# An antibody Fv against a NifU C-terminal domain protein

The surface this antibody covers is largely helical, a mix of hydrophobic side chains, glycines and a few charged residues. It belongs to a bacterial NIF system FeS cluster assembly protein containing a NifU C-terminal domain.

Target: MSDQSIPERINIILQEIRPFLLEDGGDVEFVNYEVDTNVAEIRLLGACKTCPMQLMTLRGGIERFILAGIPEIKRVESVR

Starting design: VH: EVKLVESEGGLVQPGSSMKFSCTASGFTFSNYLMAWVRQVPGKGLEWVANIHPDAESIDYLDSLKSRFIISRDNAKNILYLQMSSLKSEDTATYYCARESSSLYFEYWGQGTTLTVSS VL: DIVMTQSQKFMSTSVGDRVSVTCKASQNFANYVAWYQQKPGQSPKALIYSISNRVSGVPDRFTGSGSGTDFTLTINNVQSEDLAYFCQQTALFLSTFGGGTKLEIK

The structures here are computed, and every effect on binding is a prediction drawn from them, not a measurement. Binder residues carry H: (heavy) or L: (light), and target residues have no prefix. Numbering runs sequentially along each chain. Each trial is compared with the working design, the best so far.

## The CDR3 loops and CDR-H1

In trial 1, H:L103->D + L:L92->V is predicted to weaken binding greatly. H:L103 normally rests against R64, F65 and A68. L:L92 nestles among I17, F20, L21, G61 and F65, and its backbone hydrogen-bonds to R64. The variant has no reliable pose. Burying a carboxylate and shortening a hydrophobic side chain could both be costly, but their effects cannot be separated.

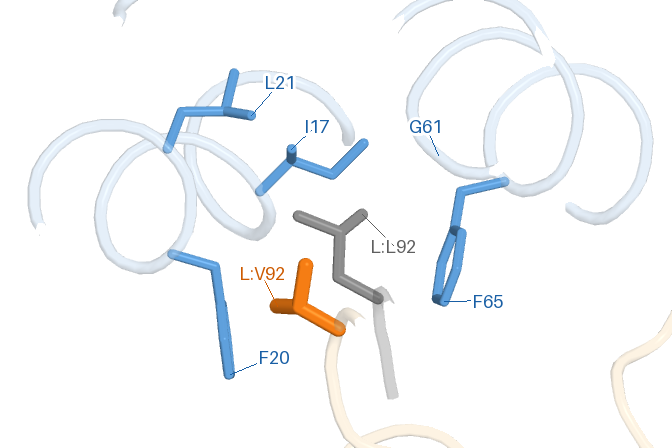
L:L92->V near I17, F20, L21, G61 and F65, with the variant laid onto the earlier pose (old side chain gray, new orange, target residues blue). These views use one predicted model apiece and draw its polar contacts as dashes; the text follows the consensus of the predictions, so the two can differ.

Trial 2, H:L33->Y, is predicted to be neutral. Like leucine, tyrosine packs against R64, and it adds a hydrogen bond to the R59 backbone. That bond may only repay the cost of taking its partners out of water. H:L33 stays.

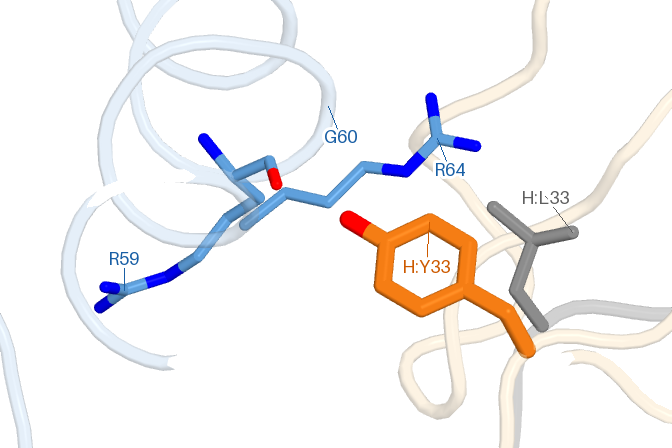
H:L33->Y with R59, G60 and R64.

With L:A91->L, trial 3 is predicted to bind more tightly. Alanine only grazes R64 and F65, whereas leucine reaches the ring of F20. Nearby, L:Y32 gains a hydrogen bond to the G69 backbone. Added hydrophobic contact and a small adjustment of the interface may both help. The substitution enters the working design.

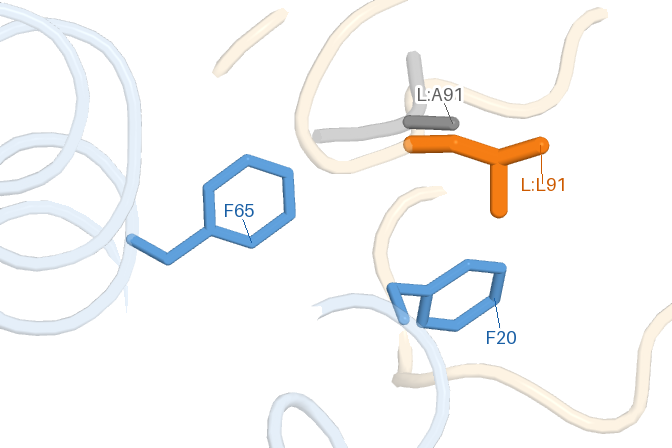
L:A91->L with F20 and F65.

## CDR-L1 and its neighbors

Trial 4 combines L:A30->G + L:L91->Q and is predicted to leave binding about the same. Glycine gives up most of alanine's contact with E16, while glutamine still lies against F20. This suggests that reach matters more than a purely hydrophobic side chain at L:91, although the two substitutions could offset each other. Neither is kept.

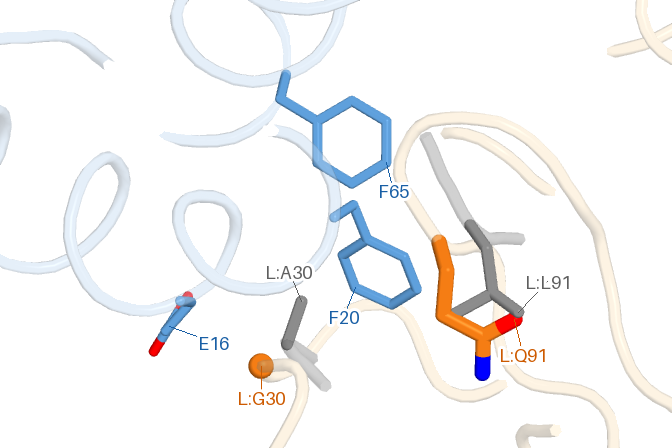
L:L91->Q and L:A30->G with E16, F20 and F65.

H:L103->M + L:A30->W, in trial 5, is predicted to be deleterious. Methionine keeps leucine's partners, R64, F65 and A68, and tryptophan extends beyond E16 to I17, F20 and F65. The contacts do not explain the decline. Methionine's flexibility or tryptophan's bulk may carry a cost, and the pair is discarded.

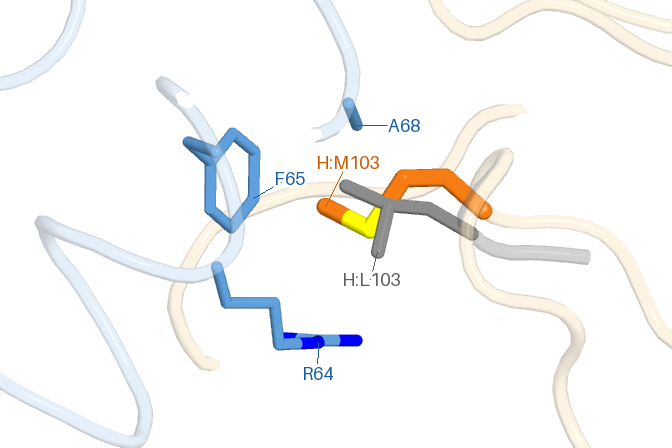
H:L103->M with R64, F65 and A68.

For trial 6, L:Y32->K, the predicted effect is neutral. Tyrosine packs on F65 and A68 and hydrogen-bonds to the backbones of F65 and G69. Lysine retains only the F65 packing, but L:F29 picks up P19 and the L:L92 backbone regains its bond to R64. These gains may compensate, or tyrosine's bonds may be worth little. The working design is unchanged.

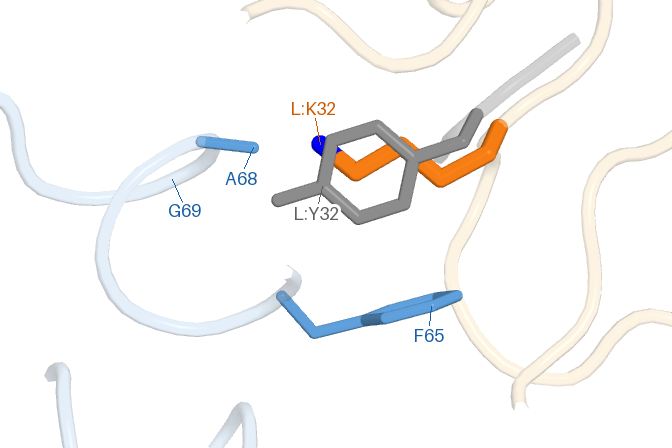
L:Y32->K with F65, A68 and G69.

## CDR-H3 and the light-chain loops

Trial 7, H:E99->S, is predicted to bind far more weakly. Glutamate forms a salt bridge with R64, and serine has neither the charge nor the length to replace it. The complex no longer settles into a credible pose. Because this substitution is made alone, it is good evidence that the charge pair anchors the modeled interface.

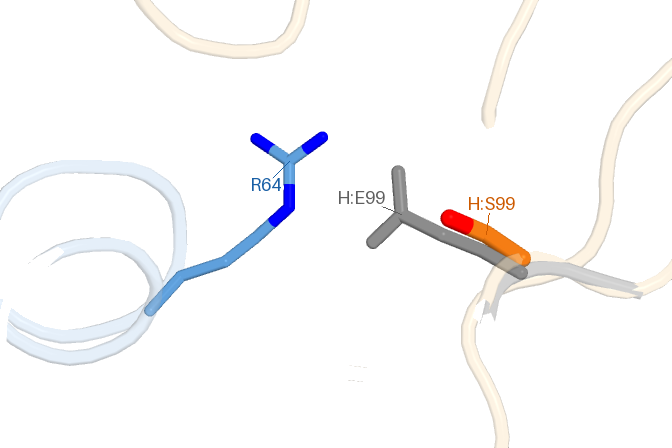
H:E99->S with R64, the variant laid onto the earlier pose.

No appreciable change in binding is predicted for trial 8, L:Q27->M. Methionine packs against F20, which glutamine merely brushes, and the L:L92 backbone bond to R64 reappears. With F20 already contacted by other light-chain residues, further coverage may add little. L:Q27 remains.

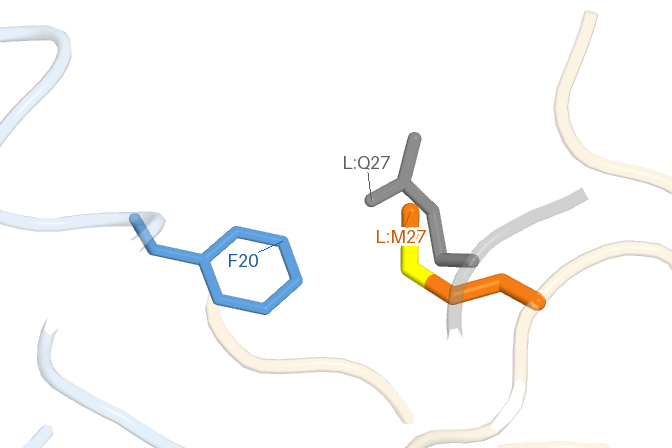
L:Q27->M with F20.

In trial 9, H:L103->Y + L:A30->R is predicted to be strongly deleterious. No dependable pose emerges, so a pairing of arginine with E16, alanine's old neighbor, cannot be assessed. Tyrosine may be too large for leucine's place against R64, F65 and A68, but either substitution could be responsible.

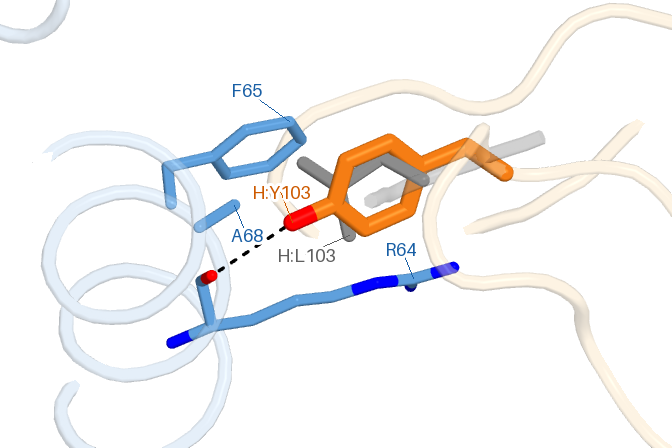
H:L103->Y with R64, F65 and A68.

Trial 10, H:L103->Y + L:T90->A, is also predicted to weaken binding sharply. Again the pose is uncertain. L:T90 has only glancing contact with R64 and F65, so suspicion falls on the tyrosine shared with trial 9, although threonine could help shape its loop. Neither trial alters the working design.

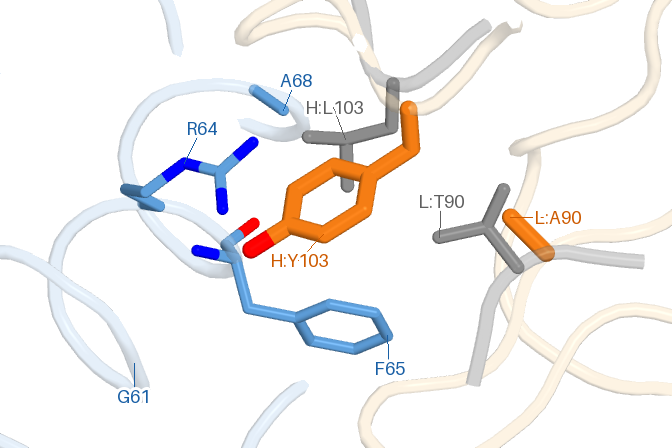
H:L103->Y and L:T90->A with G61, R64, F65 and A68.

## The light-chain loops and CDR-H2

L:A30->L + L:F93->Q, in trial 11, is predicted to strengthen binding. Leucine keeps alanine's contact with E16 and adds I13 and F65. L:F93, beside T57 in the starting design, by now only skims L21 and D24, and glutamine makes no lasting contact. L:Y32 loses its bond to the F65 backbone.

Leucine may fit where tryptophan is too bulky, and glutamine may suit an exposed position better than phenylalanine does. Neither is tested alone, and both are carried forward.

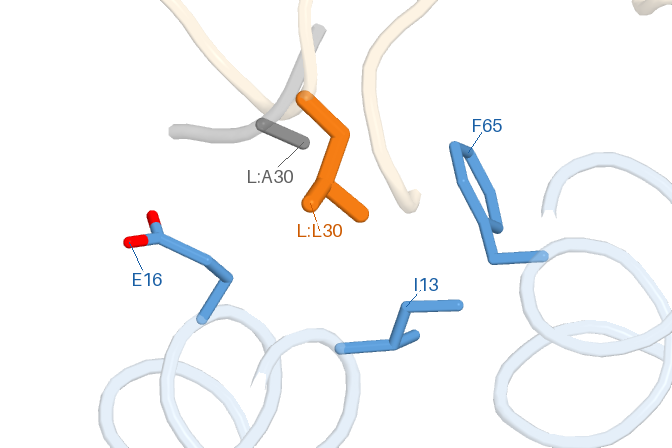
L:A30->L with I13, E16 and F65.

Trial 12 makes H:H52->Y + L:Y32->F and is predicted to be beneficial. Histidine packs against G60 and R64. Tyrosine keeps these contacts, extends to T57 and G61, and hydrogen-bonds to R64. Glycines have no side chain, so a flat ring can lie close to the helix there.

Phenylalanine at L:32 preserves the packing on F65 and A68 without the G69 bond, consistent with the tolerance of lysine in trial 6. Elsewhere, H:S57 loses contact with M56 and L:L92 with F20. The new tyrosine is a plausible but unproven source of the gain, and both substitutions join the working design.

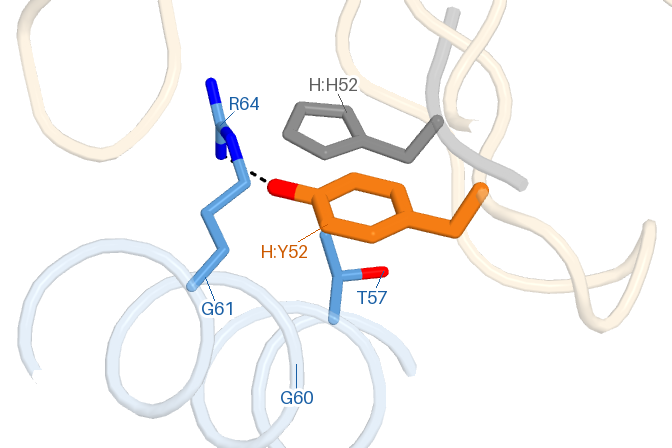
H:H52->Y with T57, G60, G61 and R64.

## CDR-H2 and the CDR3 loops

Much weaker binding is predicted in trial 13, H:S57->N + L:T90->P. The antibody adopts a different pose. Serine sits against T57, but asparagine hydrogen-bonds to the K74 backbone. Position L:90 goes from light contact with R64 and F65 to a backbone bond with R64. Proline may reshape CDR-L3, and the new bonds apparently do not make up for the original fit. The pair is dropped.

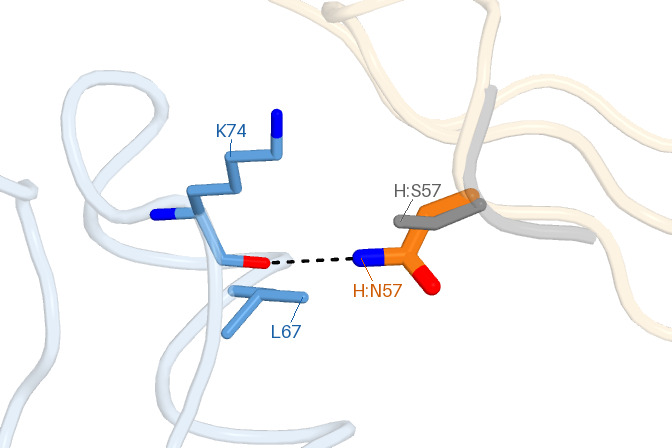
H:S57->N with L67 and K74, the old binder laid onto the new pose.

Trial 14, H:S101->R + H:L103->Y, is predicted to bind much more weakly. Serine scarcely reaches A68, leucine covers R64, F65 and A68, and their larger replacements yield no trustworthy pose. Arginine might crowd the loop or repel R64. Tyrosine at H:103 has now accompanied a large predicted loss with three different partners, which makes it the likelier cause. Both original residues stay.

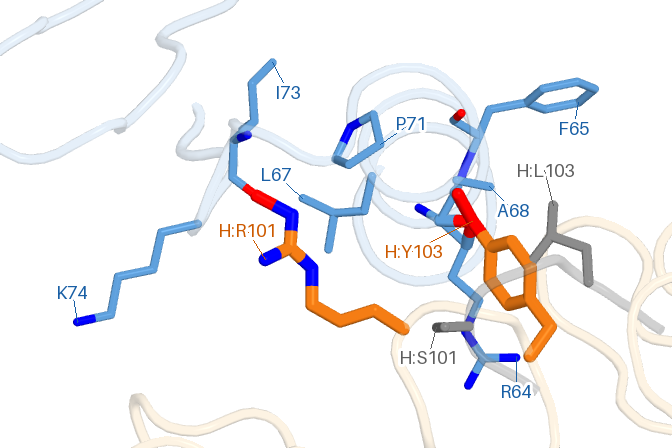
H:L103->Y and H:S101->R with R64, F65, L67, A68, P71, I73 and K74.

In trial 15, H:S57->Y + H:D59->G is predicted to weaken binding severely. Tyrosine packs on M56 in place of serine's T57. Glycine loses aspartate's faint contacts with T57 and R64, and L:F29 loses I17. These modest changes do not fully explain so large a drop. Aspartate may contribute a favorable charge near R64, or H:57 may need to be small. The working design stands.

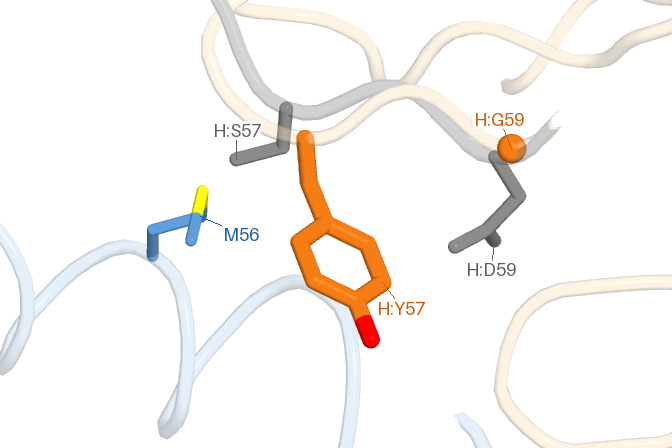
H:S57->Y and H:D59->G with M56, the old binder laid onto the new pose.

## The whole interface

The best design is that of trial 12, carrying H:H52->Y + L:A30->L + L:Y32->F + L:A91->L + L:F93->Q. It is predicted to bind far more tightly than the starting design, with moderate confidence in the modeled interface.

Final design: VH: EVKLVESEGGLVQPGSSMKFSCTASGFTFSNYLMAWVRQVPGKGLEWVANIYPDAESIDYLDSLKSRFIISRDNAKNILYLQMSSLKSEDTATYYCARESSSLYFEYWGQGTTLTVSS VL: DIVMTQSQKFMSTSVGDRVSVTCKASQNFLNFVAWYQQKPGQSPKALIYSISNRVSGVPDRFTGSGSGTDFTLTINNVQSEDLAYFCQQTLLQLSTFGGGTKLEIK

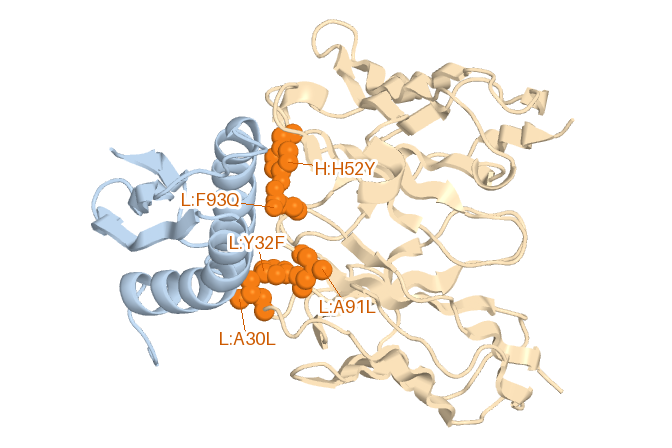
The final complex, with the target pale blue, the binder pale orange and side chains that differ from the start shown as orange spheres.

The predictions favor a binder that surrounds R64 and covers the hydrophobic patch around F65. On the heavy chain, this means glutamate at H:99 for the salt bridge and leucine at H:103 against R64, F65 and A68. Tyrosine at H:52 lies over G60 and G61, and either leucine or tyrosine serves at H:33.

On the light chain, the favored design uses hydrophobic side chains. L:F29 meets E16, I17, F20 and F65, L:L30 reaches I13, and L:L92 sits among I17, L58, G61, I62 and F65. L:32 needs no hydroxyl, and L:93 can be polar. L:91 does better with leucine than alanine, although its F20 contact is not prominent in the final model.

The predictions argue most directly against losing H:E99, and repeatedly against replacing H:L103, though that is never tested alone. Paired substitutions also counsel caution with very large residues at L:30, proline at L:90, a shorter residue at L:92 and changes at H:57 or H:59. An extra contact or hydrogen bond alone is no assurance of tighter predicted binding.